# Editing a minibinder against a C2 domain-containing protein

The target is a C2 domain-containing protein, possibly just one domain of it. Its binding site combines a strand available for backbone pairing with a hydrophobic patch bordered by loops.

Target sequence: MTSITTTRPADATFVVYDEPRWETQATVWTGIPGAKVPLNLGGDTAVYRAIFVATFSAEALAEGTNGLGCATVFFGNTAAEPVSDNHRYVTTRSNPEWSSHTFVRTIKFDTAFDLRDVTAEVRVKVVGADTKLGIQNWVLKVERFNY

Starting 70-residue minibinder: GILAILGGVTVEVKFPDPNISEAAKVEMFKLLWRLDQYIMKGDDKKIEEQKDKIREHAEKQGFRVRIERH

Backbone model:
Amino acid sequence: MTSITTTRPADATFVVYDEPRWETQATVWTGIPGAKVPLNLGGDTAVYRAIFVATFSAEALAEGTNGLGCATVFFGNTAAEPVSDNHRYVTTRSNPEWSSHTFVRTIKFDTAFDLRDVTAEVRVKVVGADTKLGIQNWVLKVERFNY
Amino acid sequence: GILAILGGVTVEVKFPDPNISEAAKVEMFKLLWRLDQYIMKGDDKKIEEQKDKIREHAEKQGFRVRIERH
């Protein structure tokens, strides 16, 4: 038995969420409108080194012959870890049905300069020319752990 | 909506108007990060001033905001 403890909290936590259905047919990484947290920690800041953990949950519907969608989180222009060609957390098949998907990504910044003007953004894309991906009732949580 | 947990302070922001500007959301994040910095520094005067700025921005944009300290 462990002692009663609080989970070690992040030094800052941001949760952003929205409900309306949004759709895309983009085959290149495109941002879900609003699913982003600008970090904007440049300049005179008390945060010099940080690990960020991003959690994204959404209801998703992929329509089309091969009904496949992919999602990940970018910090600026860098895909957060793990980086994989098989990041297919948001997929459905030929009989479309809504499903819920959740994934976690991480990234480490070693200096305050590395944090300047960085935005954590969920990006998605579809696989296949006739695929349409719907996203709704999504939540993006971004946690910062100073080190 | 936005929920920020910044040490002993929680800020909840809701958007009753679905047509709010993206720029207004971005400004709210900047204000929240500045609050985070003042909280980490323990600058009580700046913390209270920053809470007021967050409330002013929310009122101007039609956001609902609730700020609680634990």

The binder's first strand pairs with target T13, V15 and Y17, while its first helix lays F29 and W33 across target F14 and its neighbours. All structures and binding outcomes here are computed, and none has been measured. Each candidate edits the parent, meaning the best binder so far. Residues belong to the binder unless marked as the target's.

## 1. I2->S, I5->F, V26->K and D36->N

On the strand, I2 grazes target V15 and Y17, and I5 pairs with target T13. On the helix, V26 skims target P38 and D36 forms a salt bridge with target R144. Are these edits favourable?

Result: No, predicted binding is far worse. No reliable pose emerges, and no single edit can be blamed.

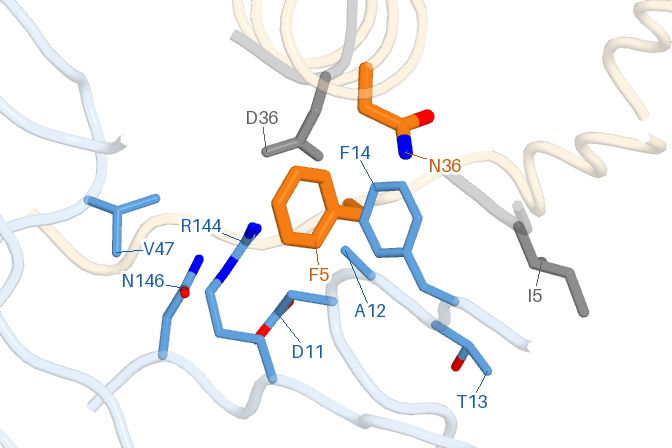
I5->F and D36->N laid onto the parent's pose near target T13 and R144, with old side chains gray, new ones orange and target residues blue. Only one of the repeated predictions is pictured each time, with dashes for its possible hydrogen bonds; a bond that most other predictions lack is treated as absent in the text.

## 2. I5->G, F29->D, K30->L and L32->I

I5 pairs with target T13, and K30 brushes target N40. F29 covers target F14, V16, V37 and P38, while L32 also meets target F14. Beneficial, detrimental or neutral?

Result: Strongly detrimental in the prediction, with no dependable pose. A charge on the hydrophobic patch and a flexible glycine in the strand are both plausible causes.

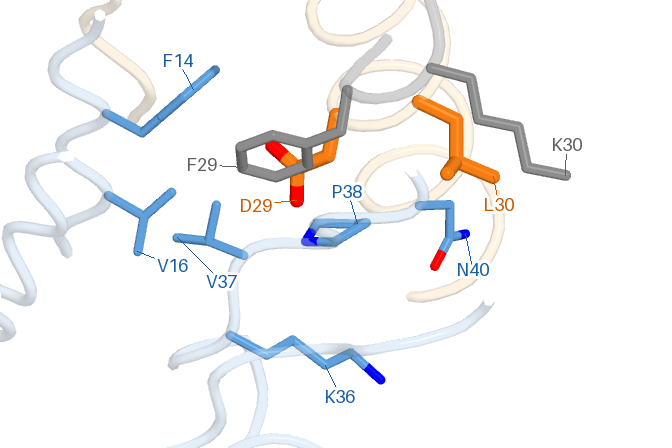
F29->D and K30->L near target F14, P38 and N40.

## 3. L3->I, K30->R and M40->Q

L3 pairs with and rests against target V15. Helix residues K30 and M40 respectively brush target N40 and contact target V47. How does this candidate compare with the parent?

Result: It is predicted to bind more tightly and becomes the parent. I3 keeps the pairing and reaches target Y17, R30 meets target L41, and Q40 hydrogen-bonds to target N146. Isoleucine's preference for strands may help, but the edits share the credit.

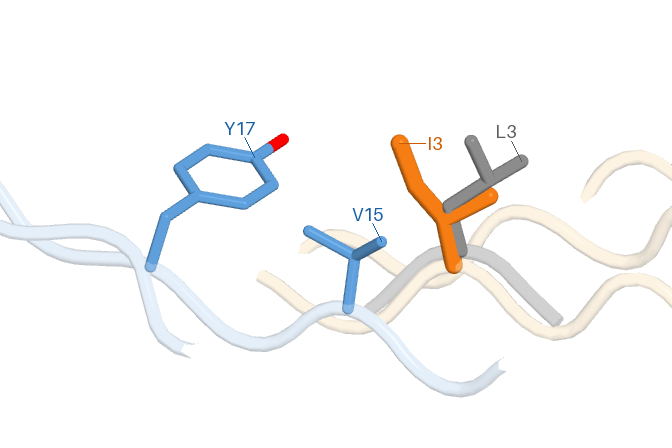
L3->I beside target V15 and Y17.

## 4. G1->S, I3->V, F29->S and W33->H

G1 pairs with target Y17, which I3 also touches. F29 covers the hydrophobic patch. W33 contacts target F14, L39, N40 and R144 and hydrogen-bonds to target P38's backbone. Are these edits likely to hurt?

Result: Yes, modelled binding falls sharply. S1 and H33 add hydrogen bonds, but S29 retains only target P38, V3 loses target Y17 and L32 loses target F14. The polar gains may not repay the combined loss of packing.

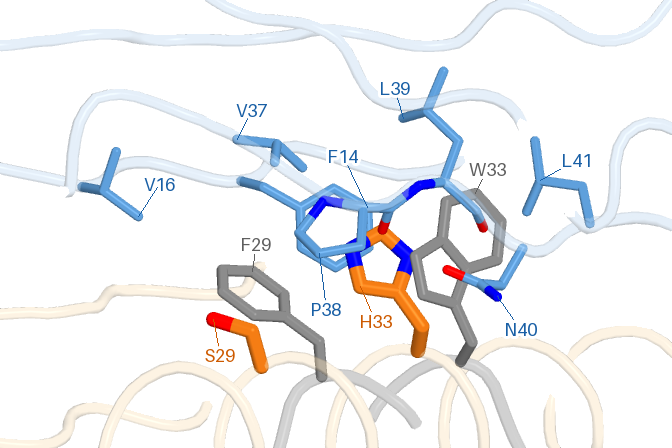
W33->H and F29->S around target F14, P38 and L39.

## 5. F29->H

From the helix, F29 spans target F14, V16, V37 and P38. Briefly, what does histidine do to binding?

Result: Little predicted effect, so the parent stays. H29 keeps only target P38, and L32 and W33 lose target F14. New contacts elsewhere, including a salt bridge from K41 to target D44, may compensate.

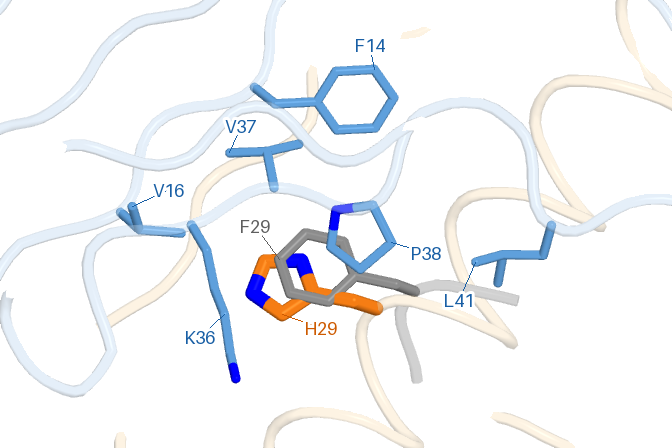
F29->H facing target F14, V16, V37 and P38.

## 6. G1->D, A4->Y and E22->S

G1 pairs with target Y17, A4 sits against target F14, and helix residue E22 forms a salt bridge with target K36. Does affinity stay intact?

Result: No, predicted affinity drops steeply, and the binder's placement is uncertain. Tyrosine may crowd alanine's spot, and serine cannot keep the salt bridge.

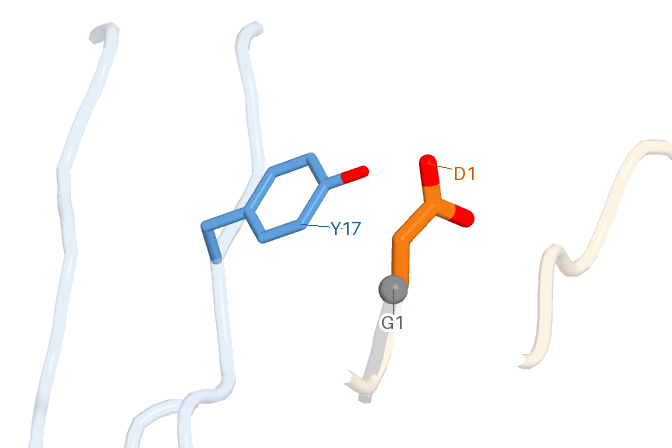
G1->D beside target Y17.

## 7. G1->Y, I2->L, A4->M and W33->N

G1 pairs with target Y17, I2 lightly touches the target strand, and both A4 and W33 contact target F14. Is this a favourable change?

Result: No, it is computed to be highly unfavourable. Y1 and L2 gain packing and M4 keeps target F14, but N33 and F29 lose that ring. Extra strand contacts apparently cannot replace tryptophan's broad surface.

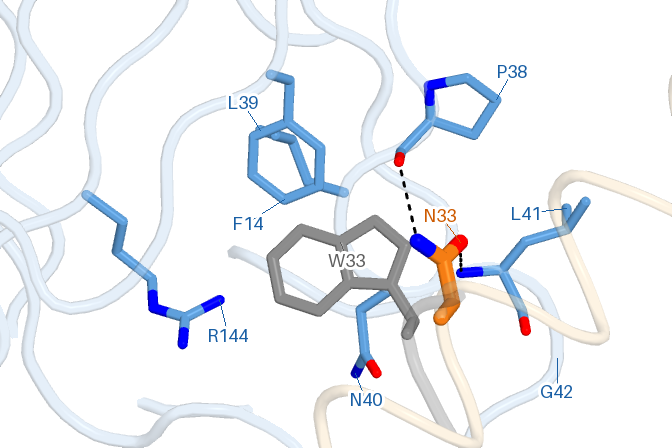
W33->N near target F14, P38, N40 and L41.

## 8. A4->E

A4 points its methyl group from the strand onto target F14. Which label fits: beneficial, detrimental or neutral?

Result: Detrimental, with a large predicted loss and no trustworthy pose. Glutamate is probably too long and too charged for this hydrophobic spot.

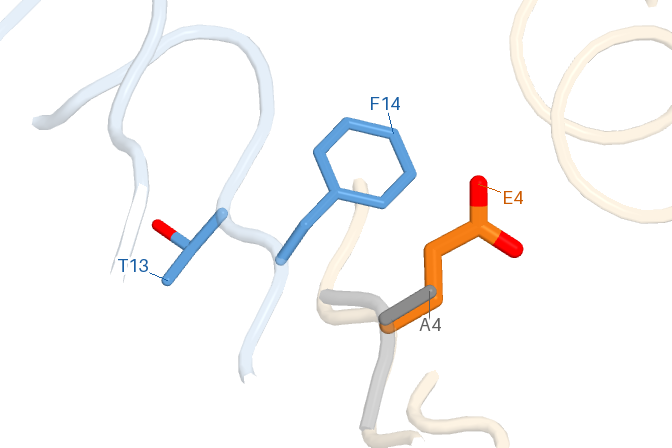
A4->E beside target T13 and F14.

## 9. I3->M, R34->Q, D36->V and Q37->M

I3 touches target Y17. On the helix, R34 hydrogen-bonds to target G42's backbone, D36 bridges to target R144, and Q37 skims target N40, D44 and A46. How does binding compare?

Result: It is predicted to be much weaker. V36 gains target A12 and F14, but M3 loses target Y17, and the hydrogen bonds from positions 34 and 40 disappear. Those losses may outweigh the new packing.

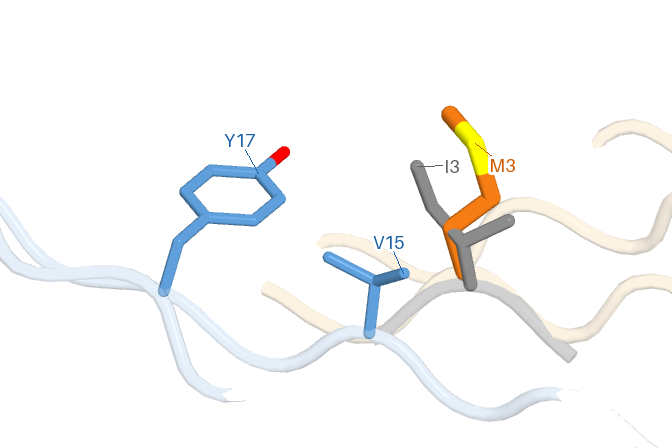
I3->M beside target V15 and Y17.

## 10. G1->K, G7->S and E22->Q

G1 pairs with target Y17, loop residue G7 grazes target D11, and E22 bridges to target K36. Is the interaction likely to suffer?

Result: Yes, badly, according to the prediction. K1 leans on target Y17, but I3 loses it, L6 loses target F14, and Q22 gives up the salt bridge. Both strand packing and charge pairing could contribute.

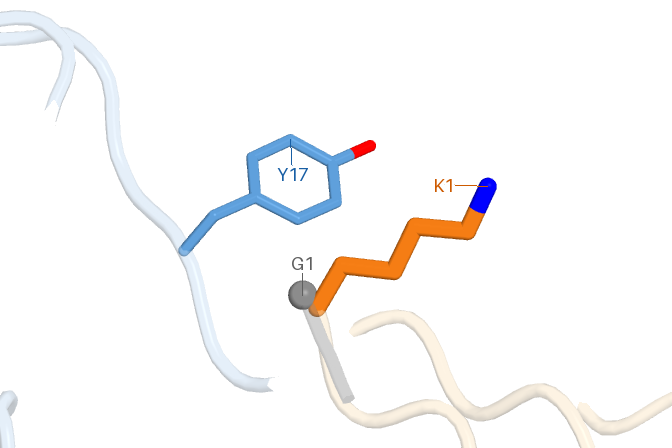
G1->K beside target Y17.

## 11. I2->S, I3->V, L32->K and R34->Q

I2 brushes the target strand, I3 meets target Y17, L32 rests on target F14, and R34 bonds to target G42's backbone. In short, what happens to binding?

Result: Predicted binding is severely impaired, with no convincing pose. Placing lysine's charge beside target F14 is one possible cause.

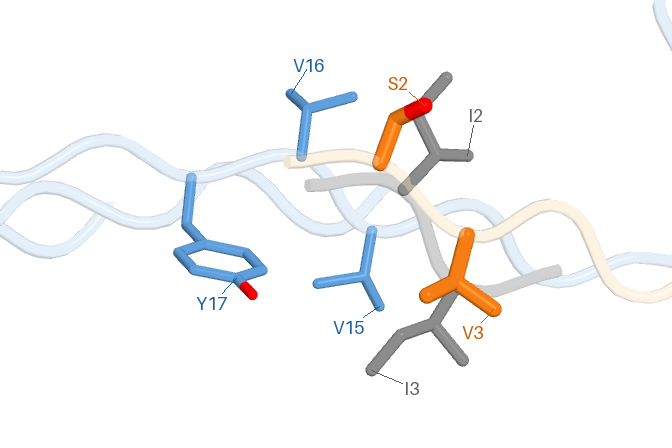
I3->V and I2->S along target V15, V16 and Y17.

## 12. A4->E, K14->Q, E22->D and F29->L

A4 and F29 contact target F14, second-strand K14 grazes target Y17, and E22 bridges to target K36. Is affinity preserved?

Result: No, computed affinity plunges and the pose is unresolved. A4->E was very damaging alone and may explain this, so we learn little about its companions.

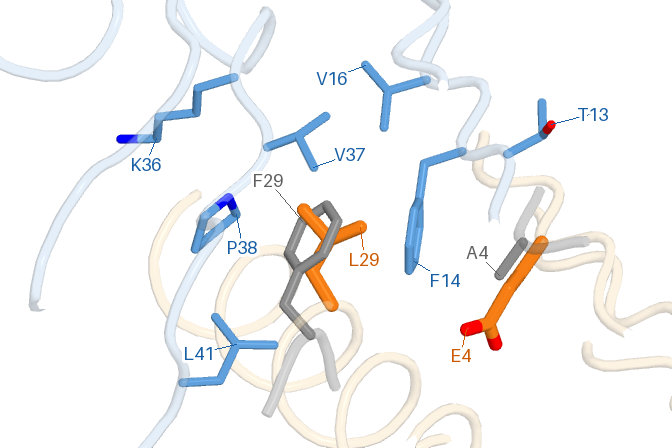
F29->L and A4->E around target F14, V16 and P38.

## 13. I5->L

I5 engages target T13 through both backbone and side chain. Is leucine a favourable replacement?

Result: No, predicted binding is worse. L5 keeps the same contacts, so they do not explain it. Isoleucine, branched next to the backbone, may support the strand better.

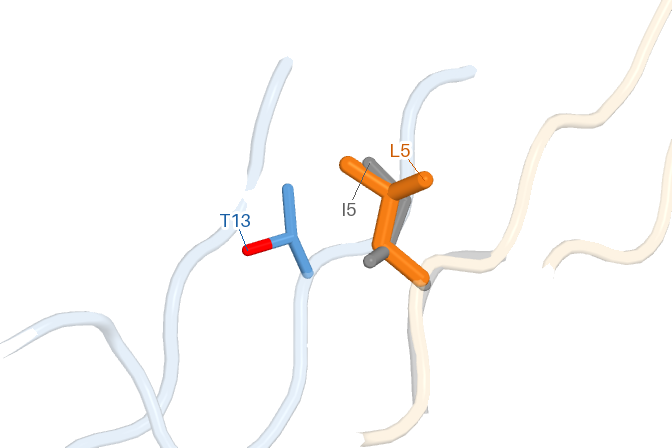
I5->L beside target T13.

## 14. N19->P, R30->K, W33->Y and F63->W

Loop residues N19 and F63 have no lasting target contact. R30 meets target L41, and W33 covers target F14 while bonding to target P38's backbone. Beneficial, detrimental or neutral?

Result: Detrimental to modelled binding. Y33 touches target F14, L39 and L41 but lacks the hydrogen bond, and K30 only brushes target N40. Either loss could matter.

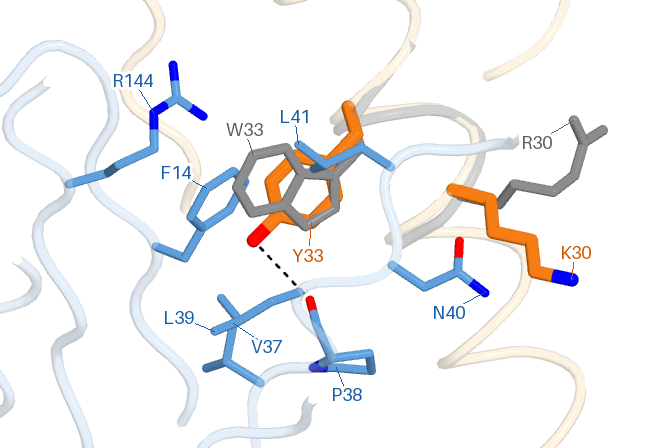
W33->Y and R30->K near target F14, P38 and L41.

## 15. G1->K

G1 opens the strand, pairing with target Y17 through its backbone. How does lysine alone compare?

Result: The candidate is expected to bind more weakly. K1 gains a salt bridge to target E19 and lies against target Y17, while I3 loses that ring. Lysine may displace a more useful contact.

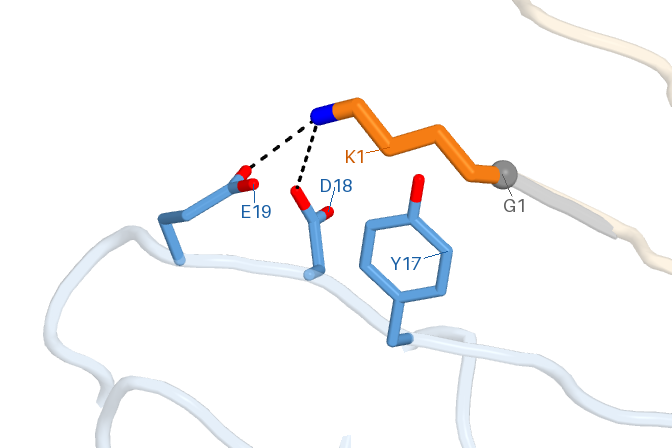
G1->K near target Y17, D18 and E19.

## 16. D36->N

D36 forms a salt bridge from the helix to target R144. Is removing its charge likely to hurt?

Result: No, it is predicted to help, and this candidate becomes the parent. N36 only grazes target D11 and A12, W33 gains target A12, and Q40 loses its bond to target N146. A neutral amide may relieve repulsion from target D11.

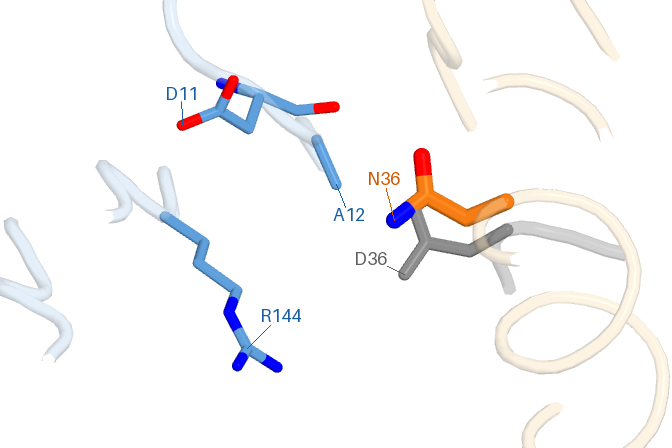
D36->N near target D11, A12 and R144.

## 17. V26->T

Helix residue V26 has no persistent target contact in this parent. Briefly, what does threonine change?

Result: Essentially nothing in predicted binding, so valine stays. T26 makes no stable contact either, which probably explains the tolerance.

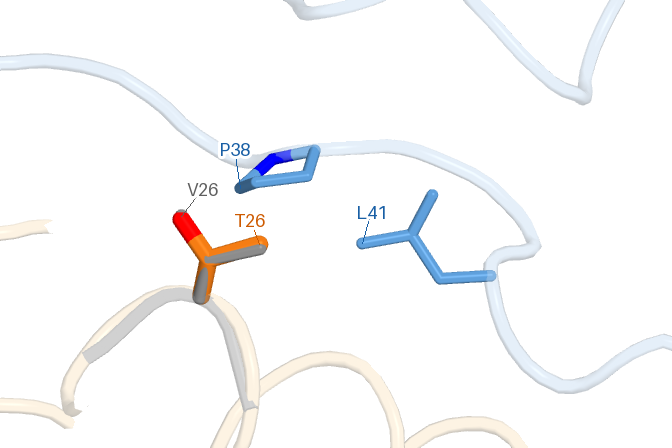
V26->T with target P38 and L41.

## 18. I5->L, E22->Y and F29->W

I5 pairs with target T13, E22 bridges to target K36, and F29 covers the hydrophobic patch. Does affinity hold?

Result: No, predicted affinity falls a long way. L5 and W29 keep their predecessors' contacts, but Y22 loses the salt bridge. That may compound the cost of I5->L, leaving tryptophan's role unclear.

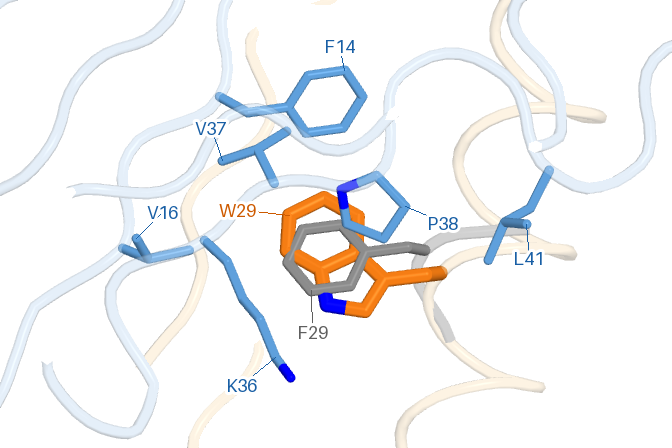
F29->W against target F14, V16, V37 and P38.

## 19. E22->D, F29->I, Q37->A and E59->K

E22 bridges to target K36, F29 covers the patch, and Q37 skims target D44. E59, on the second helix, has no regular target contact. Are these edits favourable?

Result: Yes, predicted binding improves and the edits are kept. D22 retains the salt bridge, presses against target K36 and hydrogen-bonds to target G34's backbone. I29 holds target F14, V37 and P38, while V26 and R30 gain packing against target P38. A37 and K59 make no lasting contact. Shorter side chains may let the helix settle closer, though no edit is isolated.

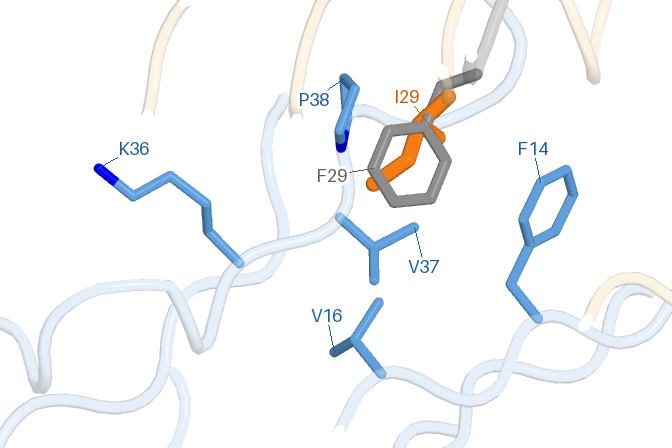
F29->I near target F14, V37 and P38.

## What this target wants from a binder

Candidate 19 is the best design, predicted to bind far better than the start. It carries L3->I, E22->D, F29->I, K30->R, D36->N, Q37->A, M40->Q and E59->K.

Final sequence: GIIAILGGVTVEVKFPDPNISDAAKVEMIRLLWRLNAYIQKGDDKKIEEQKDKIREHAKKQGFRVRIERH

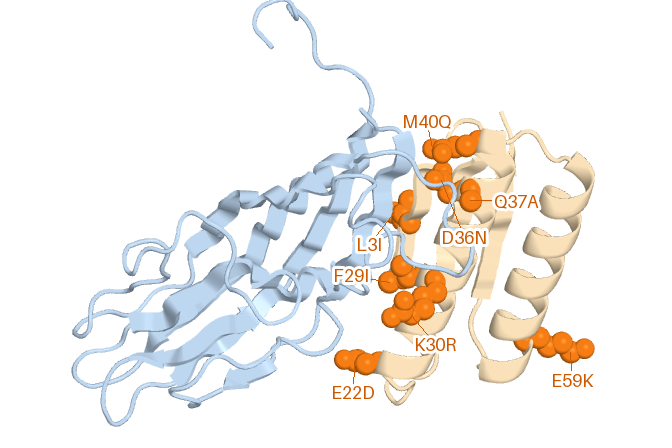
The final complex, with the target pale blue, the binder pale orange and side chains that differ from the start as orange spheres.

The predictions favour a binder strand paired with target T13, V15 and Y17, with glycine at position 1, isoleucine at 3 and 5, and a small alanine at 4. L6 and L32 add hydrophobic cover around target F14.

On the helix, they favour tryptophan at 33, which combines broad packing with a hydrogen bond to target P38, although it was only replaced alongside other edits. Position 29 suits phenylalanine or isoleucine and tolerates histidine. An acidic residue at 22 appears to suit target K36, while neutral asparagine beats aspartate at 36.

The predictions argue against charges next to target F14, most clearly at position 4, and against lysine at 1 or leucine at 5. They also favour judging each salt bridge by its surroundings: adding one at position 1 accompanies weaker modelled binding, while removing one at 36 accompanies a gain.